This site asks a binder to cover a hydrophobic patch while accommodating the charged and polar groups around it. The target is a Spo0E family aspartyl-phosphate phosphatase from Bacillus, and the surface consists of two helices and their connecting loop. Leucine, valine, isoleucine and phenylalanine lie close to lysine, aspartate and serine, so a side chain that buries a greasy neighbor may also strip water from a polar one.

Target sequence: MLMAKLNDLIENKKLKLVELVKKHGFSHTKVLHLSQEIDKLINKYMIIKKEPYNSRVQSEQIHKINKENNLII

Starting nanobody (VHH) sequence: QVQLQESGGGLVQPGGSLRLSCIASGRTSSIYMAGWFRQVPGKERTFVSGIRWNSGDTYYVNSVKGRFTISRDRAKNTVYLQMNSLKPEDTAVYYCAALLYGSPTEYWGQGTQVTVSS

Predicted starting complex, target first:
């Protein structure tokens, strides 16, 4: 549940970033803050995902599966 | 300071493929976003695709989704654009661009021509 909300927030901000870039190009001053914000949220997401709650060790075999792709837009 | 050098452009028939490369040199450790833009004579340069340097997340304009794939190799400081199913409207000069922490300007390569024509 928390992971799903965090993921939704990240995805919404990524959509905003692509719109900024379409509208203003690669403008450092317009893009930097949103890019940093997305990076912070992704880091938080990865920390939470890396520590599954009580069954963290149940992951000993299969869990590095985060290969779900880097997705797409 | 970063310098960007593109390569891989050329002439190709509709439906064909090309792979563009962009090698970054200089203070590359500060890159946080890289991407490709294209420009048709008489028009402004427009965004094509971007990649966030650390996470690897990718962005595309709708007209190239499913046909173009951006990627990067952080060890080689290189960004790629694989272009498949090329159409005449993809004809343009393609520019590599990068954004760096601690630099108030964007960095651009010299451009490489892509021409899709029978």
């Amino acid at each position: 549940m928390l992971m799903a909300k965090l993921n939704d927030l990240i995805e919404n901000k990524k959509l905003k970033l692509v719109e900024l870039v379409k509208k203003h190009g690669f403008s450092h001053t317009k893009v930097l803050h949103l890019s940093q914000e997305i990076d912070k949220l992704i880091n938080k997401y990865m920390i939470i995902k890396k520590e599954p709650y009580n069954s963290r060790v149940q992951s000993e075999q299969i869990h590095k599966i985060n290969k779900e792709n880097n997705l797409i837009i | 300071q970063v310098q960007l050098q593109e390569s891989g452009g050329g002439l190709v028939q509709p439906g064909g493929s090309l792979r563009l490369s962009c090698i970054a040199s200089g203070r590359t450790s500060s890159i946080y976003m890289a991407g490709w833009f294209r420009q048709v004579p008489g028009k402004e340069r427009t965004f094509v695709s971007g990649i966030r340097w650390n996470s690897g997340d990718t962005y595309y304009v709708n007209s190239v989704k499913g046909r173009f794939t951006i990627s990067r190799d952080r060890a080689k400081n290189t960004v790629y654009l694989q272009m498949n199913s090329l159409k005449p409207e993809d004809t343009a000069v393609y520019y590599c661009a990068a954004l760096l922490y601690g630099s108030p300007t964007e960095y651009w390569g010299q451009g490489t021509q892509v021409t899709v024509s029978s």

Numbering runs sequentially along each chain, without an antibody numbering scheme. Every structure and outcome here reflects how a prediction model sees the interface, and none comes from an experiment. Each candidate adds one mutation to the template, meaning the best design so far.

## Candidate 1: Y59F

Y59F, in CDR2, scores above the starting design and becomes the template. Tyrosine lies against target Lys14, Leu17 and Val18, whereas phenylalanine meets Val18 and Val21. Elsewhere, binder Tyr101 loses its hydrogen bond to target Asp39. A plausible reading is that this mostly nonpolar helix face prefers a ring with no hydroxyl to bury.

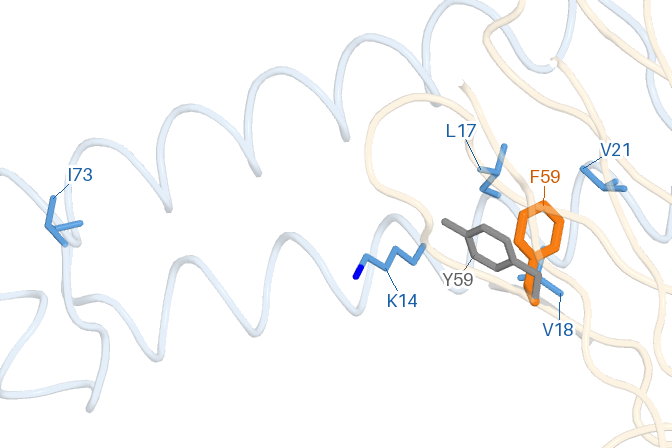
Y59F near target Lys14, Leu17, Val18 and Val21, with the old side chain gray, the new one orange and target residues blue. In every panel, a dashed line is a polar contact in that particular model; only those that persist from model to model count as bonds in the text.

## Candidate 2: D57S

D57S, also in CDR2, gives a predicted gain and is carried forward. Aspartate forms a salt bridge with target Lys14, while serine only grazes Lys14, Ile38, Asp39 and Ile42. The pose shifts: binder Phe47 reaches target Val18, and binder Tyr32 leaves target His28 and Ser35. Holding a carboxylate near isoleucines and another acid may cost more than the salt bridge returns.

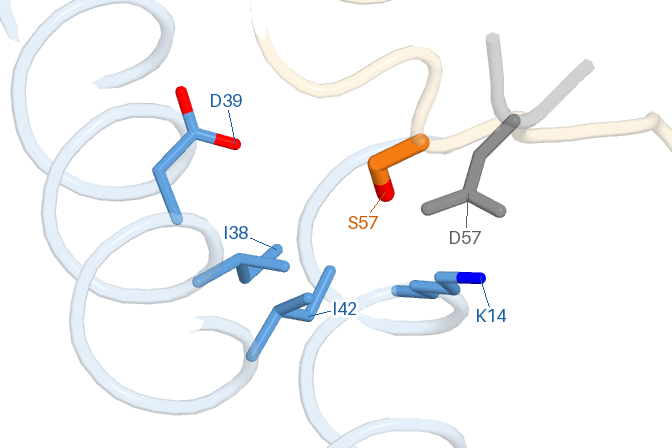
D57S beside target Lys14, Ile38, Asp39 and Ile42.

## Candidate 3: L99G

L99G, in CDR3, scores level with the template and is not kept. Leucine rests on Phe26 and Ser27 in the target loop, which glycine hardly reaches. Other contacts may compensate: binder Tyr32 hydrogen-bonds to the target Phe26 backbone, and binder Met33 and Phe59 pick up target Leu17 and Val21, respectively.

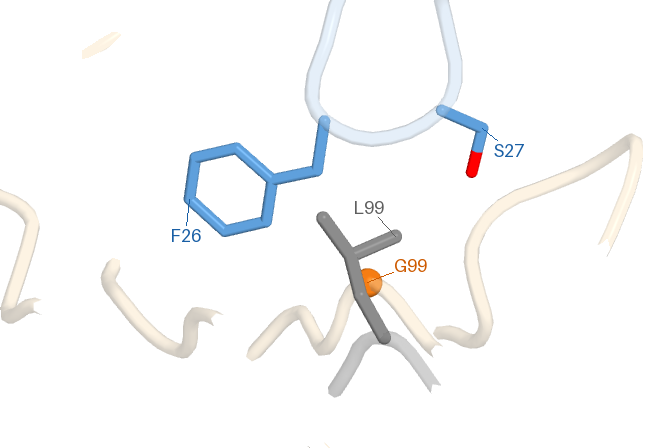
L99G next to target Phe26 and Ser27.

## Candidate 4: R52L

R52L, in CDR2, is expected to help and joins the template. Arginine offers a hydrogen bond to target Ser35 and a salt bridge to Asp39. Leucine gives up those bonds but still touches both residues and adds Ile38, while binder Tyr32 gains hydrogen bonds to target Ser35 and the Gln36 backbone. Compact nonpolar packing may be worth more here than an ion pair that must compete with water.

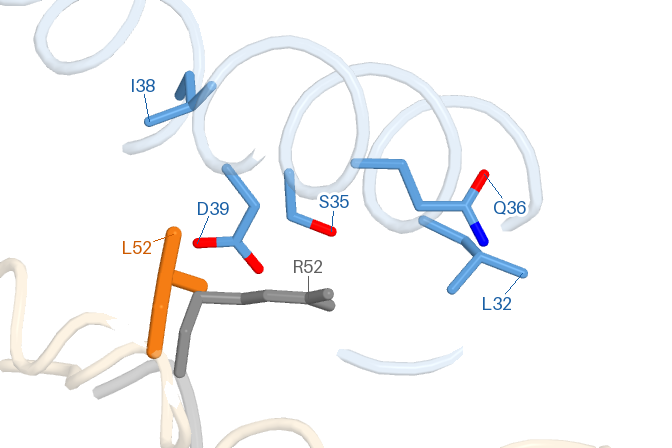
R52L with target Leu32, Ser35, Gln36, Ile38 and Asp39.

## Candidate 5: F59Y

Restoring the CDR2 tyrosine with F59Y brings a large predicted loss, so Phe59 stays. Both rings contact target Leu17 and Val18, and tyrosine also reaches Lys14 without forming a hydrogen bond. An unsatisfied hydroxyl would agree with candidate 1, though so modest a contact change does not explain the size of the drop.

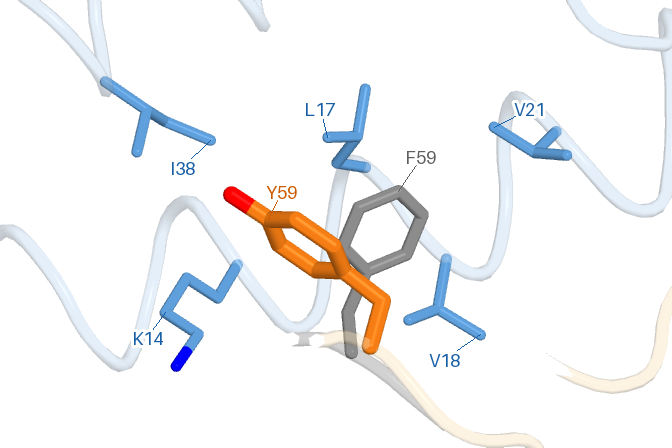
F59Y among target Lys14, Leu17, Val18, Val21 and Ile38.

## Candidate 6: M33Y

M33Y, in CDR1, scores far below the template and is discarded. Methionine sits against target Phe26. The tyrosine variant cannot be placed reliably on the target, so there are no new contacts to interpret. A rigid ring may simply not fit where a slender, flexible chain does.

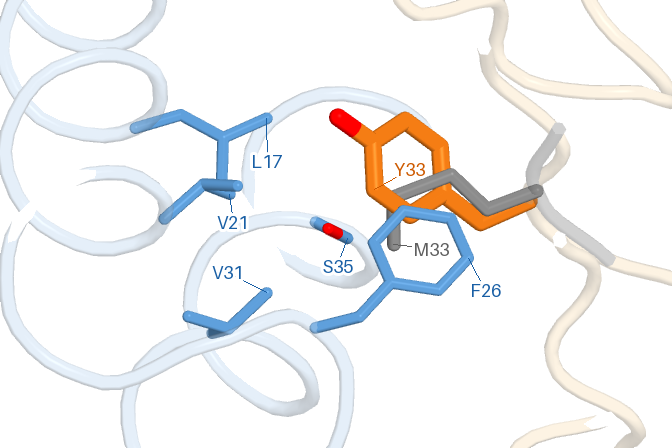
M33Y with target Leu17, Val21, Phe26, Val31 and Ser35.

## Candidate 7: L52Y

L52Y leaves the prediction essentially unchanged, and the template keeps its CDR2 leucine. Tyrosine preserves the contacts with target Ser35, Ile38 and Asp39, extends to Ile42 and hydrogen-bonds to the Ser35 backbone. Meanwhile, binder Ser55 loses its hydrogen bond to target Asp39 and its contact with Ile42. The larger residue seems to gain at its neighbor's expense.

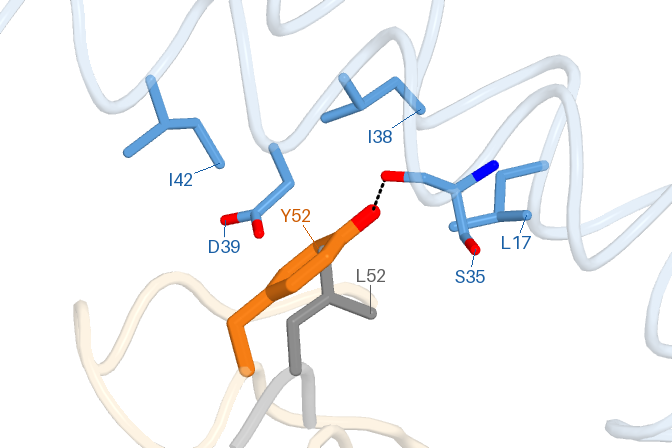
L52Y alongside target Leu17, Ser35, Ile38, Asp39 and Ile42.

## Candidate 8: G35R

G35R, in CDR1, is expected to hurt badly and is dropped. Glycine just brushes target Phe26, and with arginine the model finds no trustworthy arrangement of the complex. The likely problem is a long, charged side chain entering the space where the binder receives that aromatic ring.

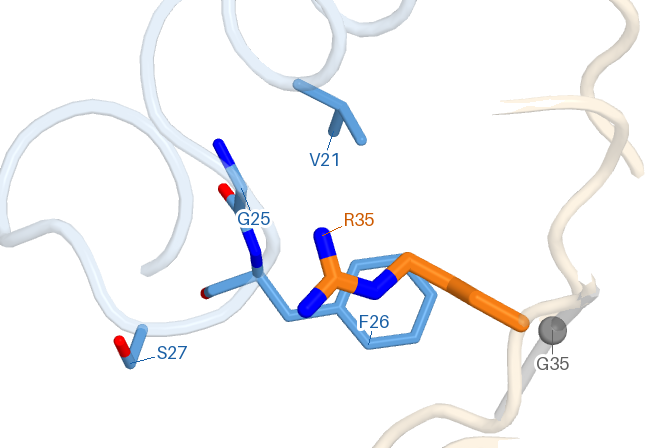
G35R laid onto the template's pose, near target Val21, Gly25, Phe26 and Ser27.

## Candidate 9: S57D

S57D returns aspartate to CDR2 for a predicted loss, so serine remains. In this template, serine hydrogen-bonds to target Lys14. Aspartate makes a salt bridge with that lysine but also presses against target Ile42. As in candidate 2, the ion pair may not repay the cost of partly dehydrating a charge.

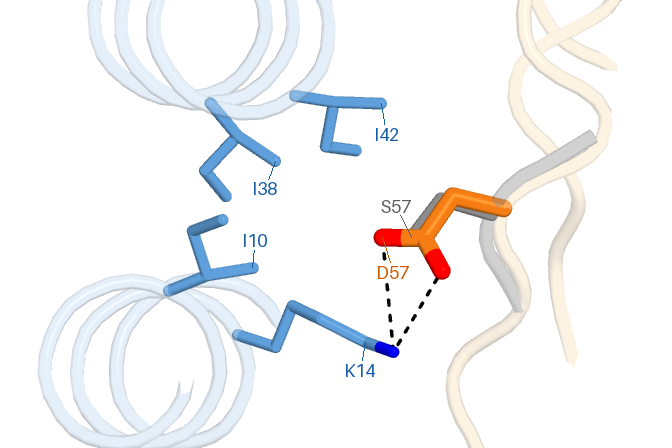
S57D near target Ile10, Lys14, Ile38 and Ile42.

## Candidate 10: Y32E

Y32E, in CDR1, comes out about even and is not adopted. Like tyrosine, glutamate contacts target Leu32 and Ser35 and hydrogen-bonds to the latter. It loses the bond to the Gln36 backbone and brings negative charge close to Asp39. Binder Phe37 gains contact with target Val21 and Gly25, which may offset these costs, although binder Leu99 and Glu106 give up interactions with target Ser27.

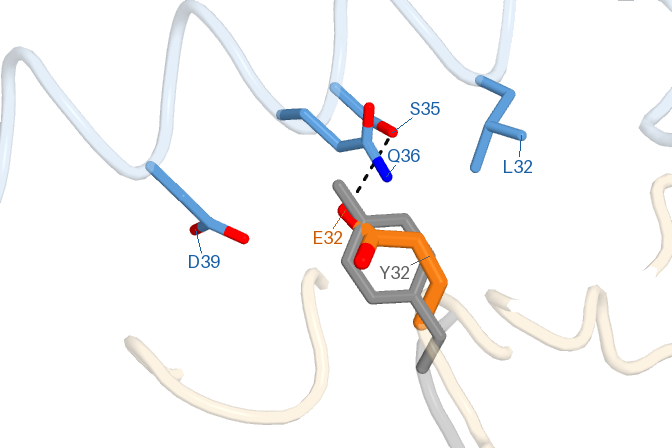
Y32E facing target Leu32, Ser35, Gln36 and Asp39.

## Candidate 11: L99G

L99G, now made with Leu52 present, scores above the template and replaces it. Once more, glycine surrenders most of leucine's contact with target Phe26 and Ser27. Binder Tyr32 moves from target Ser35 and Gln36 to a hydrogen bond with the Phe26 backbone, and binder Met33 gains target Leu17 and Val31.

Removing bulk from CDR3 may let CDR1 settle closer. However, a similar rearrangement brings no benefit in candidate 3, so the value of this mutation appears to depend on the surrounding sequence.

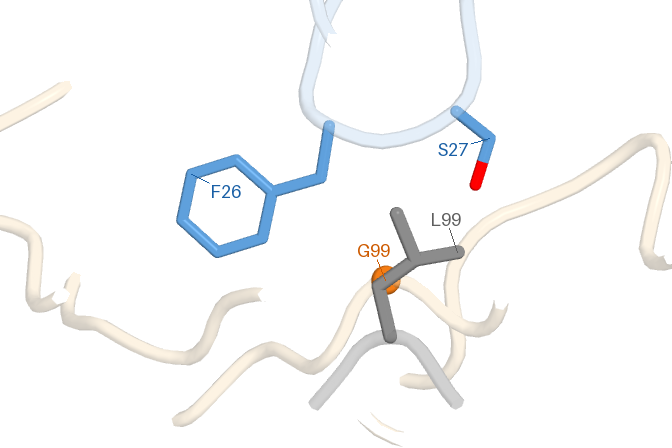
L99G beside Phe26 and Ser27 of the target.

## Candidate 12: F59Y

On the Gly99 template, F59Y is roughly neutral, and phenylalanine is retained. Tyrosine again adds target Lys14 to the contacts with Leu17 and Val18. Binder Met33 trades target Val31 for Val21, and binder Glu106 gains a hydrogen bond to the target Phe26 backbone. The ring's own contacts match those in candidate 5, so any penalty for the hydroxyl seems to depend on context.

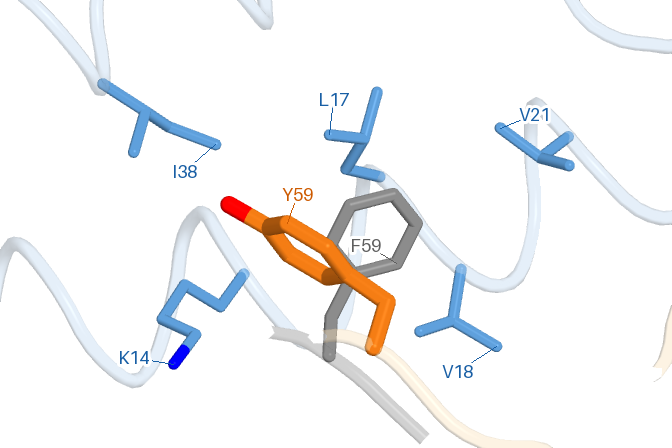
F59Y with target Lys14, Leu17, Val18, Val21 and Ile38.

## Candidate 13: L52F

L52F scores below the template and is set aside. Phenylalanine keeps leucine's contacts with target Ser35, Ile38 and Asp39 and adds Leu17. Yet binder Met33 loses target Leu17 and Val31, and binder Ser55 loses its hydrogen bond to target Asp39. The ring may displace useful neighbors without the compensating hydrogen bond that tyrosine makes in candidate 7, though the templates differ.

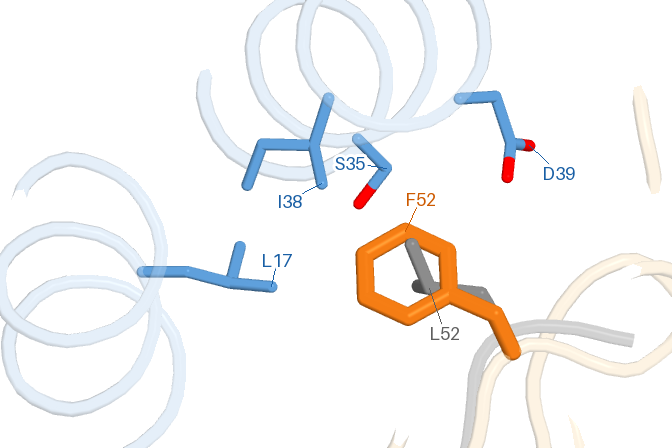
L52F near target Leu17, Ser35, Ile38 and Asp39.

## Candidate 14: Y32H

Y32H makes no appreciable difference to the prediction, leaving Tyr32 in place. Histidine reproduces both the hydrogen bond to the target Phe26 backbone and the contact with target Leu32. Either polar aromatic residue appears able to do this job in CDR1.

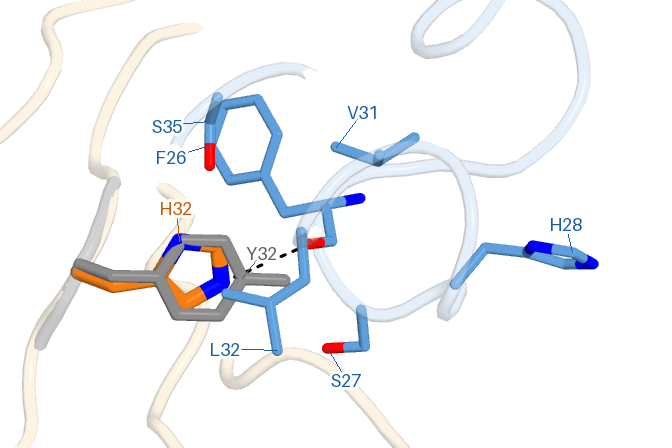
Y32H among target Phe26, Ser27, His28, Val31, Leu32 and Ser35.

## Candidate 15: G99D

G99D, in CDR3, is expected to hurt, so glycine stays. Aspartate restores fuller contact with target Phe26 and Ser27, and binder Glu106 also gains interactions there. In exchange, binder Tyr32 and Thr105 lose their hydrogen bonds to the target loop, and binder Met33 leaves target Leu17. Refilling this space seems to undo part of the arrangement that glycine allows, while placing a charge against a nonpolar ring.

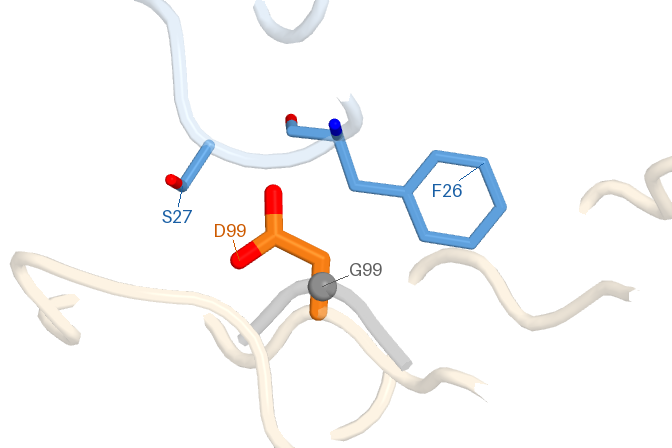
G99D next to target Phe26 and Ser27.

## Candidate 16: T105H

With T105H, in CDR3, the design scores on a par with the template, which stands. Both residues hydrogen-bond to target Ser27 through their backbone, which probably explains why the side chain can change. Binder Glu106 gains contacts with target Gly25 and Phe26, without a net predicted benefit.

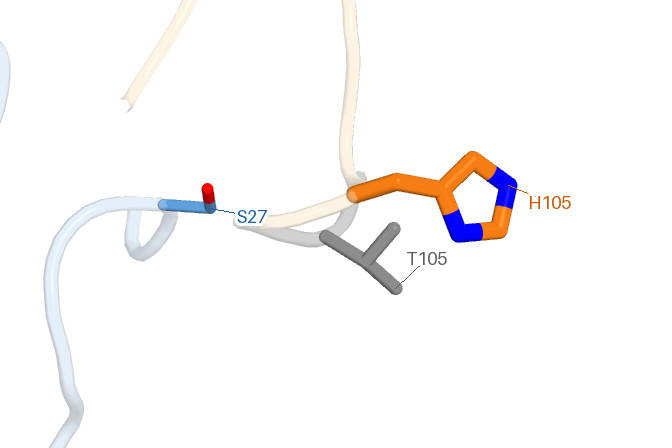
T105H beside target Ser27.

## Candidate 17: Y32L

Y32L produces a predicted loss and is not carried forward. The new leucine touches the target's Leu32 and Gln36 but lacks tyrosine's hydrogen bond to the Phe26 backbone. Binder Met33 also loses target Leu17. Since histidine keeps the bond and holds level, a polar link to the loop seems useful on this template.

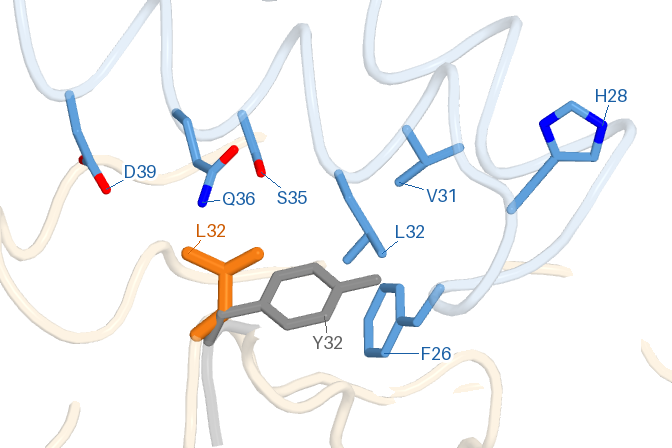
Y32L with target Phe26, His28, Val31, Leu32, Ser35 and Gln36.

## Candidate 18: S57D

S57D, repeated with Gly99 present, scores below the template and is rejected. Serine's hydrogen bond to target Lys14 again gives way to a salt bridge and contact with Ile42, and binder Leu52 loses touch with target Asp39. The same preference across different templates suggests that this spot suits a small neutral group better than a carboxylate.

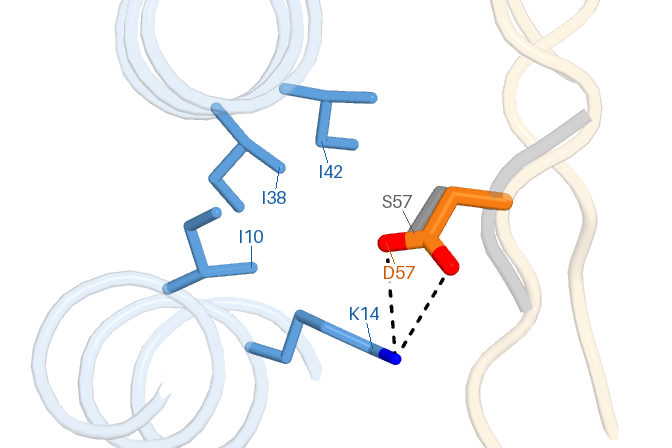
S57D alongside target Ile10, Lys14, Ile38 and Ile42.

## What the target wants

The best design combines R52L, D57S, Y59F and L99G. It scores far above the starting nanobody, and its interface is predicted with confidence.

Final sequence: QVQLQESGGGLVQPGGSLRLSCIASGRTSSIYMAGWFRQVPGKERTFVSGILWNSGSTFYVNSVKGRFTISRDRAKNTVYLQMNSLKPEDTAVYYCAAGLYGSPTEYWGQGTQVTVSS

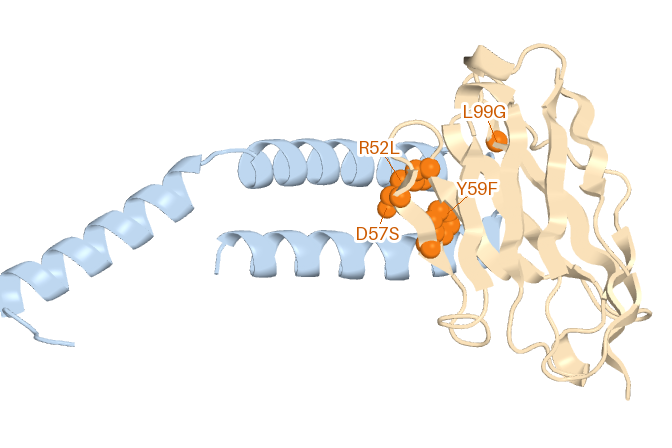
The final complex, with the target pale blue, the binder pale orange and side chains that differ from the start shown as orange spheres.

The predictions favor a nonpolar center around target Phe26, formed by binder Met33, Phe37, Phe47 and Ala97. Met33 also covers target Leu17 and Val31, and Phe47 reaches Val18, Val21 and Lys22. Bulk nearby looks risky, since tyrosine at binder position 33 and arginine at 35 each bring a large predicted loss.

Along the helices, the favored binder residues are uncharged. Leu52 lies against target Ser35, Ile38 and Asp39, where tyrosine is comparable but arginine and phenylalanine score lower. Phe59 covers target Leu17 and Val18, and tyrosine there is at best equal. Binder Ser55 and Ser57 meet target Asp39 and Lys14, respectively, with hydrogen bonds. Aspartate at 57 is consistently disfavored despite its salt bridge.

At the target loop, the predictions favor glycine at binder position 99 once Leu52 is present, together with a hydrogen-bonding ring such as tyrosine or histidine at 32. In that setting, aspartate at 99 and leucine at 32 are expected to hurt. Binder residues 105 and 106 hold target Ser27 through their backbones. Throughout, an added contact is worth weighing against what the neighboring residues lose to make room for it.